The target is an orphan protein from Pseudoalteromonas, possibly a single domain of it.

Target sequence: MLNSYPQLLVIYNELEIAHNQQEQQECLHSVTQSELSDVRVLNKQGDYLNLQGTVYPKLNGEQLAQLVTAYLLNEGQCCLGKIKTLSTAQAFDLLGL

Starting binder: GRRERRRRRRRPFLKFLATLTAAETIDIMAYLAYIYQNNPSEEVREQALRQLKMAITYFKLFN

Predicted structure:
Amino acid sequence: MLNSYPQLLVIYNELEIAHNQQEQQECLHSVTQSELSDVRVLNKQGDYLNLQGTVYPKLNGEQLAQLVTAYLLNEGQCCLGKIKTLSTAQAFDLLGL
Amino acid sequence: GRRERRRRRRRPFLKFLATLTAAETIDIMAYLAYIYQNNPSEEVREQALRQLKMAITYFKLFN
Repeated sequence: MLNSYPQLLVIYNELEIAHNQQEQQECLHSVTQSELSDVRVLNKQGDYLNLQGTVYPKLNGEQLAQLVTAYLLNEGQCCLGKIKTLSTAQAFDLLGL
Repeated sequence: GRRERRRRRRRPFLKFLATLTAAETIDIMAYLAYIYQNNPSEEVREQALRQLKMAITYFKLFN
């Protein structure tokens, strides 16, 4: 679950992609100790966890759409404003994962 | 963003999809399916599958 890749990291309301544990640790190197407790991991199965493996209620589709579209905008994609909701599967597929 | 990170690679395929009509998208999906089913390289087949999933998801979101 927590070691299932690829996975999405939610860090201070921003999305990062980790394809393996090394990439996950790279994403976390800049995260302060106080922010580590707020990090969430989303895997392809839809599990939503903290870094200790505590299970949380799944992200709703609107929250996930906001995170994914913000991520894609930061990468130079535009014209995503029609996307209001995404399932976990749709999010991973849209990100090419 | 909030913290410094190396610049991420752009997603040129998704940007390309945004320029297409529905009919053009369907043609691209058919071609990607053909590559996935027939290309001798596993790496090329896997890339085609990832692009196919992106195209299908994008198509469904806007149609």

All structures and binding effects here are model predictions, and experiments might show something different.

## Candidate 1

The first mutation was arginine 2 to valine, in the binder's opening loop. The starting design had no reliable pose, so Arg2 had no assignable partners. The candidate ranked about level with the start, and Val2 made no consistent target contact. The start remained the running best.

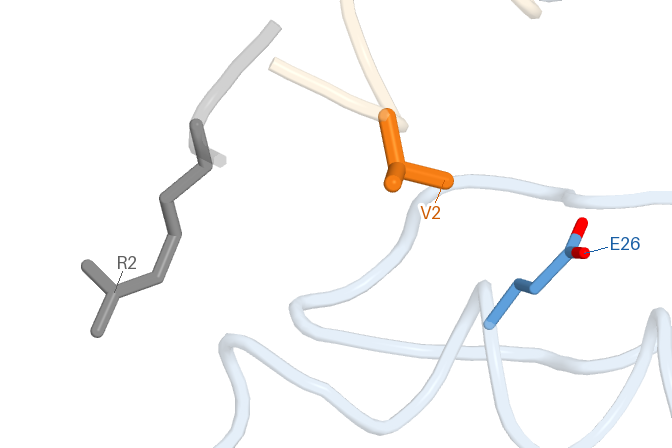
Arginine 2 to valine near target Glu26, old binder overlaid on the new pose, with the old side chain gray, the new one orange and the target blue. Dashes in these pictures mark polar contacts in a single prediction; the text goes by what most predictions agree on, which may be fewer bonds.

## Candidate 2

Loop arginine 8 went to tyrosine and threonine 57, in helix 3, to leucine; neither had defined contacts. The candidate ranked lower and was dropped. Its pose was still uncertain, leaving no structural explanation.

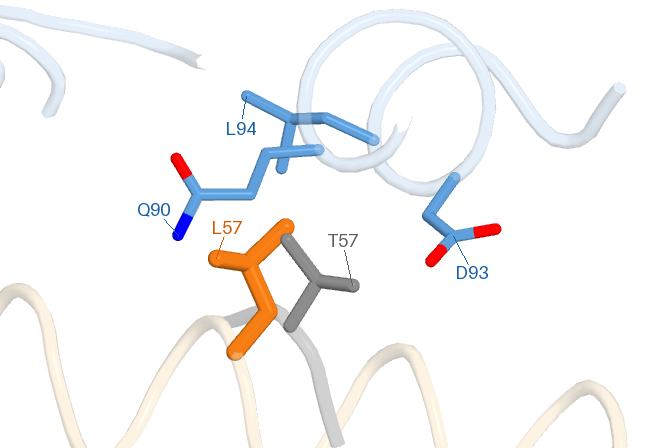
Threonine 57 to leucine, with target Gln90, Asp93 and Leu94.

## Candidate 3

This candidate combined loop arginine 11 to tyrosine with phenylalanine 62 to aspartate in helix 3, again without known partners. Predicted affinity was lower, and the start was retained. No dependable pose emerged, and neither mutation could be blamed individually.

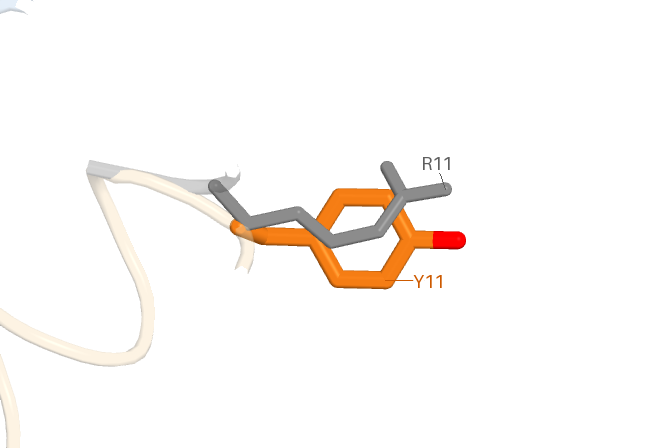
Arginine 11 to tyrosine, old binder overlaid on the new pose, with no target residue close enough to draw.

## Candidate 4

Leucine 14, in helix 1 and without established contacts, was changed to tryptophan. This ranked lower than the start and was discarded. The bulky ring may have been hard to accommodate, but the pose remained too uncertain to tell.

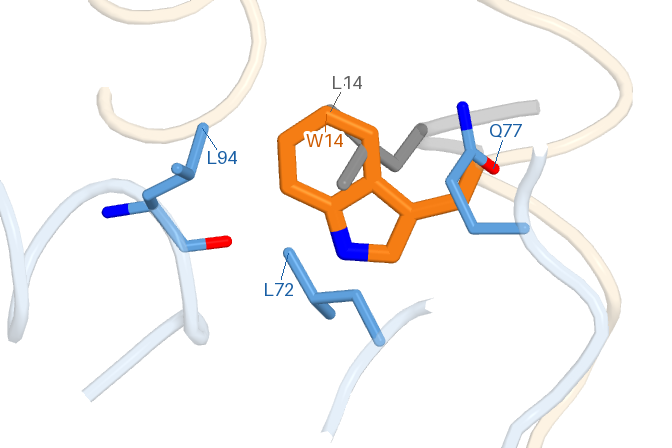
Leucine 14 to tryptophan, with target Leu72, Gln77 and Leu94.

## Candidate 5

Loop arginine 11, still without defined partners, was mutated to methionine. The modelled interface improved, making this the running best. A pose emerged in which Met11 lay against target Glu75 and Leu95. A long, flexible side chain plausibly suited this spot, where it could cover both the leucine and the glutamate's carbon stem.

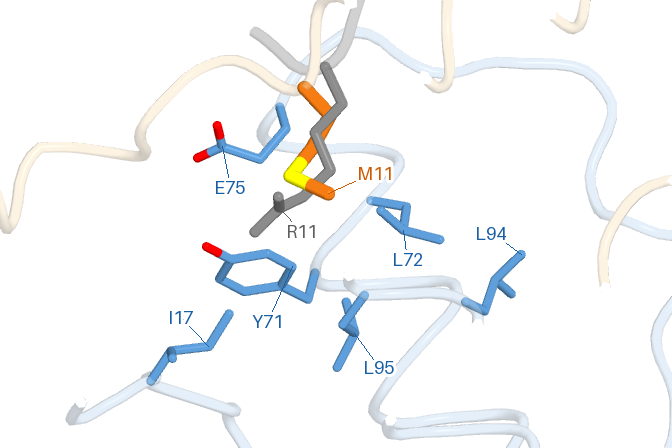
Arginine 11 to methionine, with target Tyr71, Leu72, Glu75 and Leu95 among the residues shown.

## Candidate 6

The mutations were methionine 11 to arginine, phenylalanine 13 to leucine in helix 1, and tyrosine 58 to methionine and phenylalanine 59 to tyrosine in helix 3. Met11 had touched target Glu75 and Leu95, and Tyr58 target Leu94; the other two had no regular partners.

The candidate ranked higher and became the running best. Arg11 kept methionine's contacts, reached target Leu72, formed a salt bridge with Glu75 and hydrogen-bonded to the Leu95 backbone. Met58 still met Leu94, while positions 13 and 59 stayed unengaged. Binder Arg10 lost a backbone hydrogen bond to Glu75, and binder Met54 left target Gly96.

Arginine seemed to offer methionine's reach plus a useful charged tip. Yet the start also had Arg11, so its success apparently depended on one or more of the accompanying mutations.

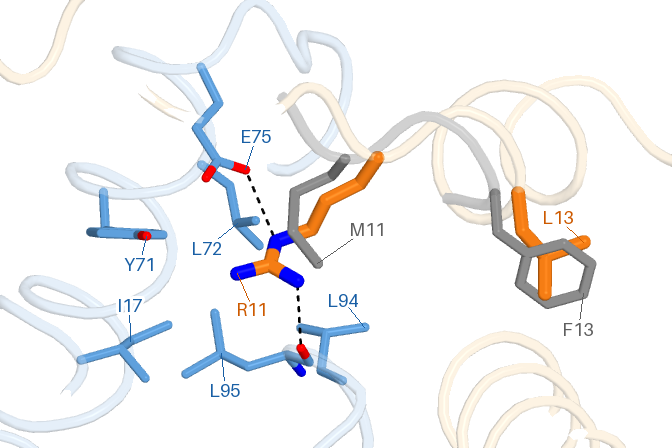
Methionine 11 to arginine and phenylalanine 13 to leucine, with target residues including Leu72, Glu75 and Leu95.

## Candidate 7

Arginine 5 went to lysine, arginine 8 to aspartate, leucine 14 to phenylalanine and phenylalanine 62 to leucine. In the loop, Arg5 had formed salt bridges with target Glu14 and Glu16 and a hydrogen bond to the target's Leu15 backbone; Arg8 also paired with Glu16. Binder Leu14 had rested on target Leu72 and Gln77, and Phe62 on target Leu80, Lys82 and Ile83.

Predicted affinity was lower, so the set was rejected. The pose moved, and Lys5, Asp8 and Phe14 held no lasting contacts. Leu62 touched Ile83 and bonded to Lys82 through its backbone. Binder Arg11 lost its hydrogen bond to Leu95, although binder Arg10 gained target His19 and Glu23, and Met54 gained target Leu94. Lost charge pairing and altered packing could both have contributed.

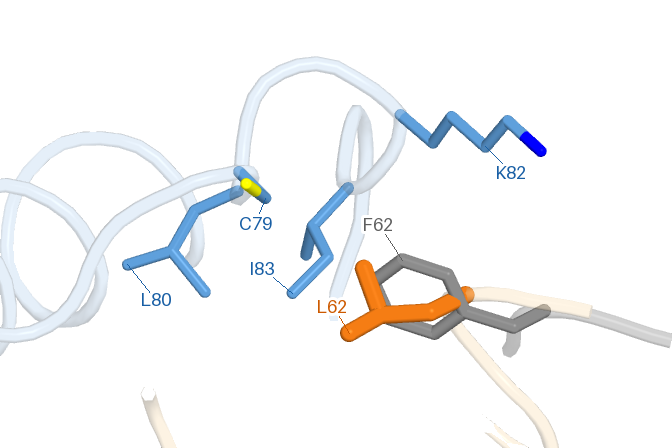
Phenylalanine 62 to leucine, with target Cys79, Leu80, Lys82 and Ile83.

## Candidate 8

Asparagine 39, a loop residue with no persistent target contact, became alanine. The candidate was expected to be a stronger binder and took over as the running best. Ala39 did not engage the target either, but binder Arg10 now leaned on target Glu75. Any benefit was probably indirect, perhaps through the binder's own conformation.

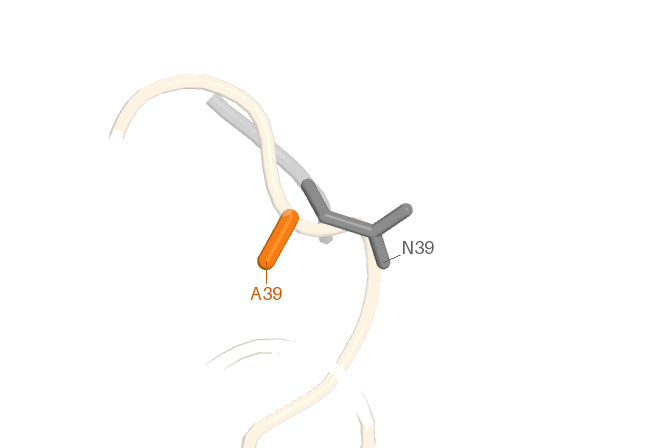
Asparagine 39 to alanine, with no target residue within drawing range.

## Candidate 9

Leucine 61 was changed to histidine. From helix 3, it had packed against target Ile83, Leu86 and Leu94. The modelled interface deteriorated sharply, and leucine was kept. The variant had no reliable pose, probably because a polar ring was a poor substitute within this hydrophobic cluster.

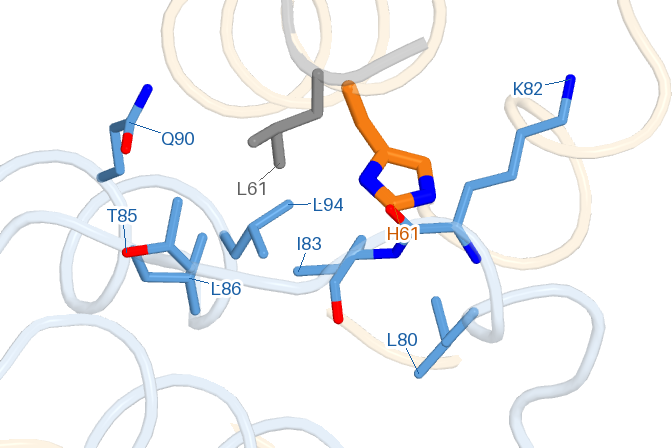
Leucine 61 to histidine, overlaid on the earlier pose, with target residues including Ile83, Leu86 and Leu94.

## Candidate 10

The mutations were glycine 1 to serine, threonine 25 to isoleucine and glutamine 37 to glutamate in helix 2, and glutamine 47 to glutamate in helix 3. Only Gly1 had reached the target, grazing its Glu14. The candidate ranked lower and was set aside. None of the new residues made sustained contact, while binder Arg50 gained packing and a hydrogen bond at the target's Gly96 backbone. These contacts did not explain the decline.

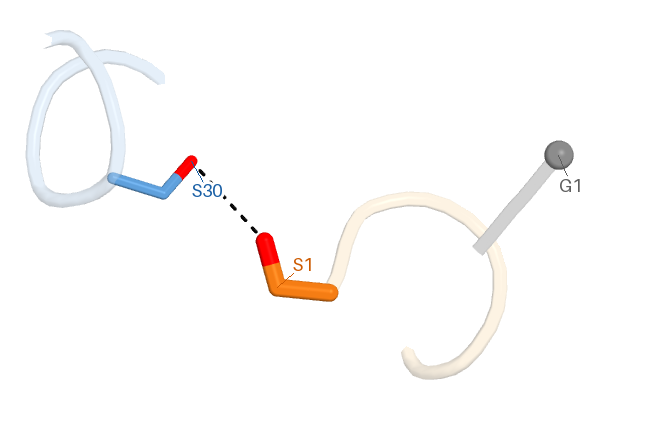
Glycine 1 to serine near target Ser30, old binder overlaid on the new pose.

## Candidate 11

Alanine 23 in helix 2 and lysine 60 in helix 3 each went to glutamate. Neither had consistently touched the target. Predicted affinity was higher, and both were carried into the running best. Glu60 hydrogen-bonded to target Gln90, Glu23 stayed unengaged, and binder Met58 gained target Leu80. A carboxylate is a good acceptor for glutamine's amide, which may have helped, though Glu60 was not tested alone.

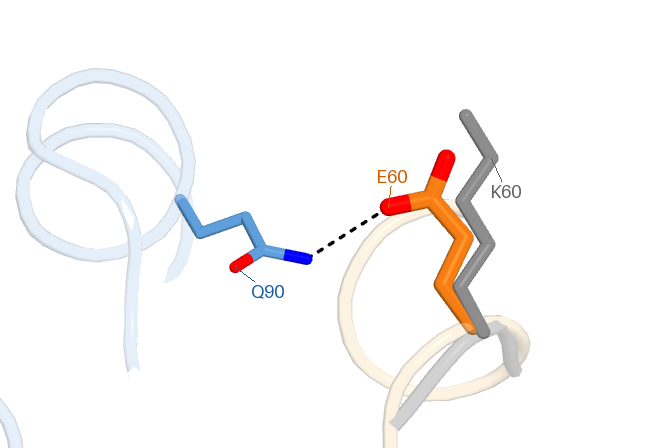
Lysine 60 to glutamate, with target Gln90.

## Candidate 12

Proline 12, at the start of helix 1 and without a regular target partner, was mutated to alanine. The candidate ranked far lower and was abandoned. The binder shifted, with Ala12 just brushing target Asp93, Leu94 and Gly96. Binder Arg11 lost its Leu72 packing, Glu75 salt bridge and Leu95 hydrogen bond. Proline's restricted backbone had probably held its neighbor in position.

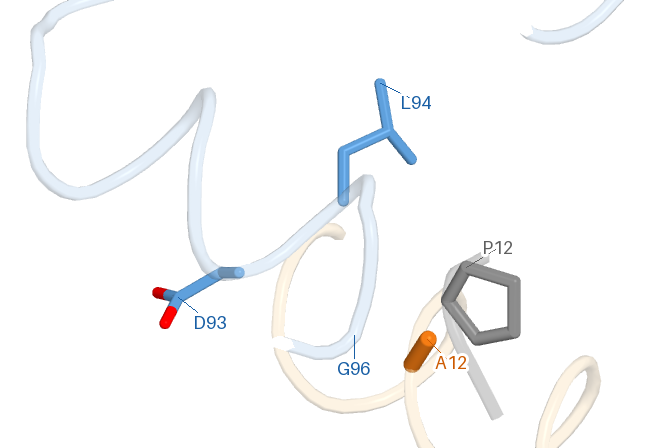
Proline 12 to alanine, with target Asp93, Leu94 and Gly96, old binder overlaid on the new pose.

## Candidate 13

Arginine 50, in helix 3, went to glutamine. It had made only glancing contact with target Gly96 and Leu97. The variant was expected to be a much weaker binder, so arginine stayed. No trustworthy pose remained. Such light contacts hardly explained the loss, but the positive charge may have been attracted to the carboxylate ending the modelled target chain.

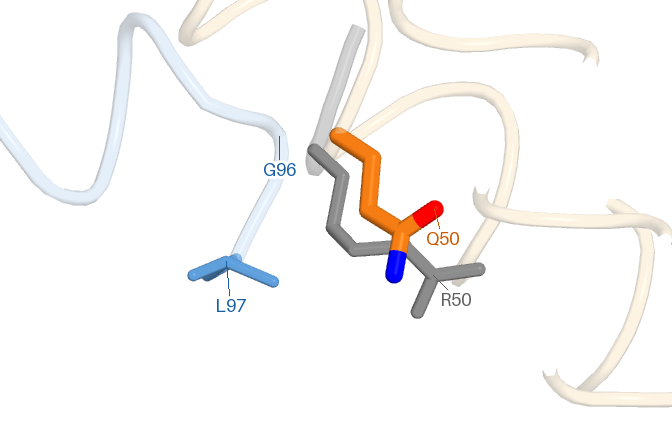
Arginine 50 to glutamine, overlaid on the earlier pose, with target Gly96 and Leu97.

## Candidate 14

Leucine 14 to isoleucine was paired with arginine 50 to methionine. Leu14 had sat against target Leu72 and Gln77, and Arg50 had skimmed Gly96 and Leu97.

Predicted affinity was far lower, and neither mutation was adopted. In a displaced pose, Ile14 touched Gln77 and target Leu80 but not Leu72, and Met50 touched Gly96. Binder Lys15 gained target Cys78, while Arg11 lost Leu72 and Met58 lost Leu80. Altered branching at position 14, lost charge at 50, or both could have been responsible.

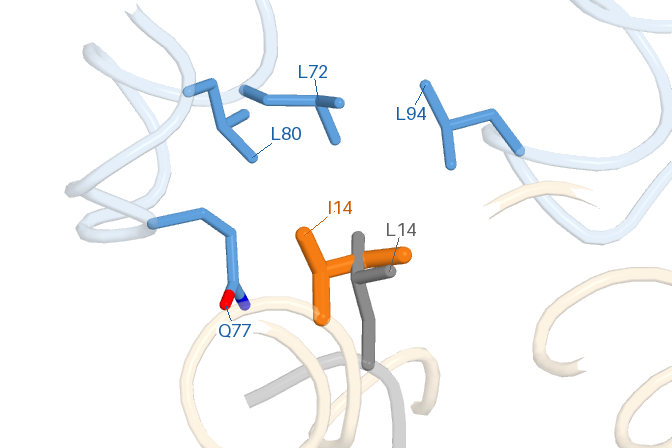
Leucine 14 to isoleucine, with target Leu72, Gln77, Leu80 and Leu94.

## Candidate 15

Glutamate 24 in helix 2 and glutamine 51 in helix 3, neither a steady target contact, each became glycine. The modelled interface deteriorated greatly, and the pair was discarded. The pose became uncertain. Glycine tends to destabilize helices, so the binder's fold may have suffered.

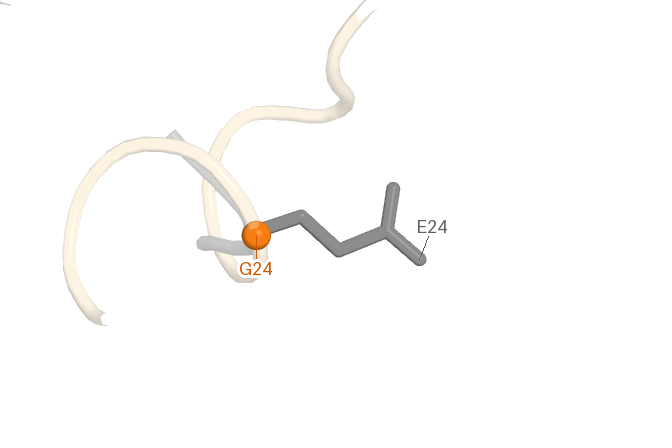
Glutamate 24 to glycine, overlaid on the earlier pose, with no target residue near enough to draw.

## Candidate 16

Leucine 14, which touched target Leu72 and Gln77, was changed to valine. This ranked far lower, leaving the running best unchanged. The binder no longer had a dependable pose. Since tryptophan and the candidates containing phenylalanine or isoleucine had also fared worse, the site seemed to need leucine's particular shape as well as its hydrophobicity.

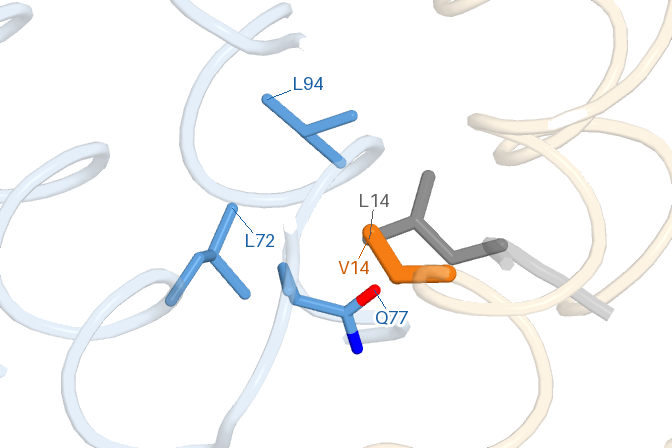
Leucine 14 to valine, with target Leu72, Gln77 and Leu94.

## Candidate 17

Threonine 57, lying against target Gln90 and Leu94, was mutated to histidine. Predicted affinity fell steeply, and threonine was retained. No reliable pose was found. The space probably favored a compact side chain, consistent with the earlier Leu57 candidate, although that carried another mutation.

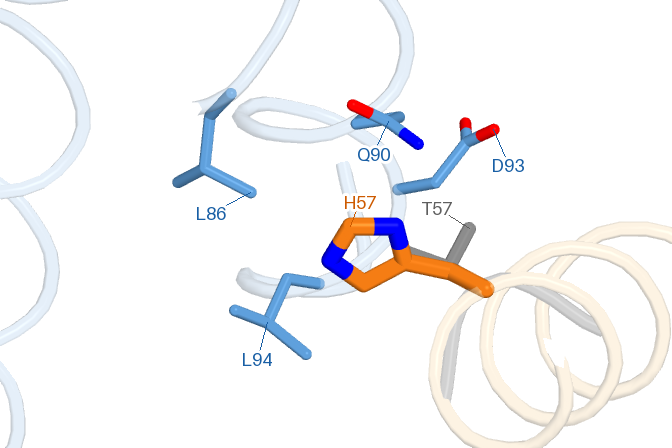
Threonine 57 to histidine, with target Leu86, Gln90, Asp93 and Leu94.

## Candidate 18

Lysine 15 in helix 1 went to alanine, and isoleucine 35 in helix 2 to glutamine. Lys15 had hydrogen-bonded through its backbone to target Gln77; Ile35 had no consistent partner.

The candidate ranked higher and became the running best. Ala15 preserved the backbone bond, which did not require lysine's side chain, and Gln35 stayed unengaged. Binder Arg50 now packed against target Leu97, while Met58 lost target Leu80. These small rearrangements did not clearly explain the gain or reveal which mutation mattered.

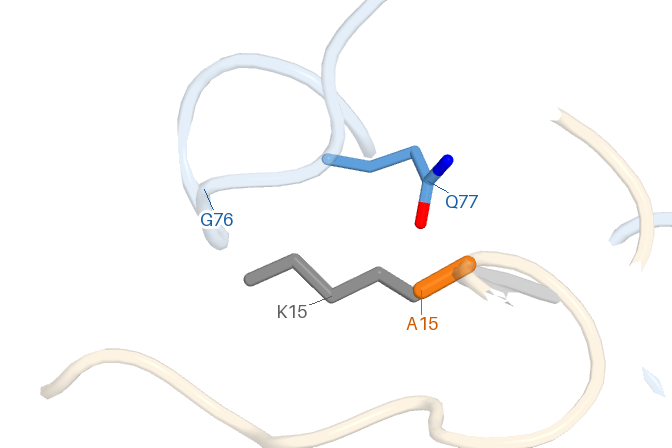
Lysine 15 to alanine, with target Gly76 and Gln77.

## The resulting design

Candidate 18 was the overall best, ranking far higher than the start, with a confidently predicted interface. It retained Leu13, Ala15, Glu23, Gln35, Ala39, Met58, Tyr59 and Glu60.

Final binder: GRRERRRRRRRPLLAFLATLTAEETIDIMAYLAYQYQNAPSEEVREQALRQLKMAITMYELFN

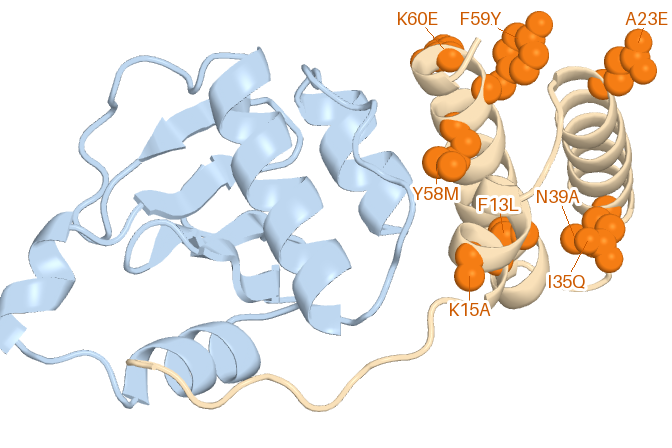
The final complex, target pale blue and binder pale orange, with side chains that differ from the start as orange spheres.

## What the target wants

The predictions favored hydrophobic packing from binder helix 3: Leu61 against target Ile83, Leu86 and Leu94, Met58 against Leu94, and Phe62 against Lys82 and Ile83. Beside these, they favored a compact Thr57 at target Gln90 and Leu94, and arginine at position 50, near target Leu97. Binder Glu60 supplied a hydrogen bond to Gln90, and Lys53 rested on target Asp93.

Around helix 1, they favored a long side chain at position 11, with arginine able to pack on target Leu72, pair with Glu75 and bond to the Leu95 backbone. Proline suited position 12, and leucine suited position 14, against target Leu72 and Gln77. Alanine sufficed for position 15's backbone bond to Gln77. Binder Arg2 also contacted target Tyr12, though its importance was not established.

The predictions argued against histidine at 57 or 61, reshaping Leu14, neutralizing Arg50, replacing Pro12 with alanine, and introducing glycines into the helices, even at positions that did not touch the target.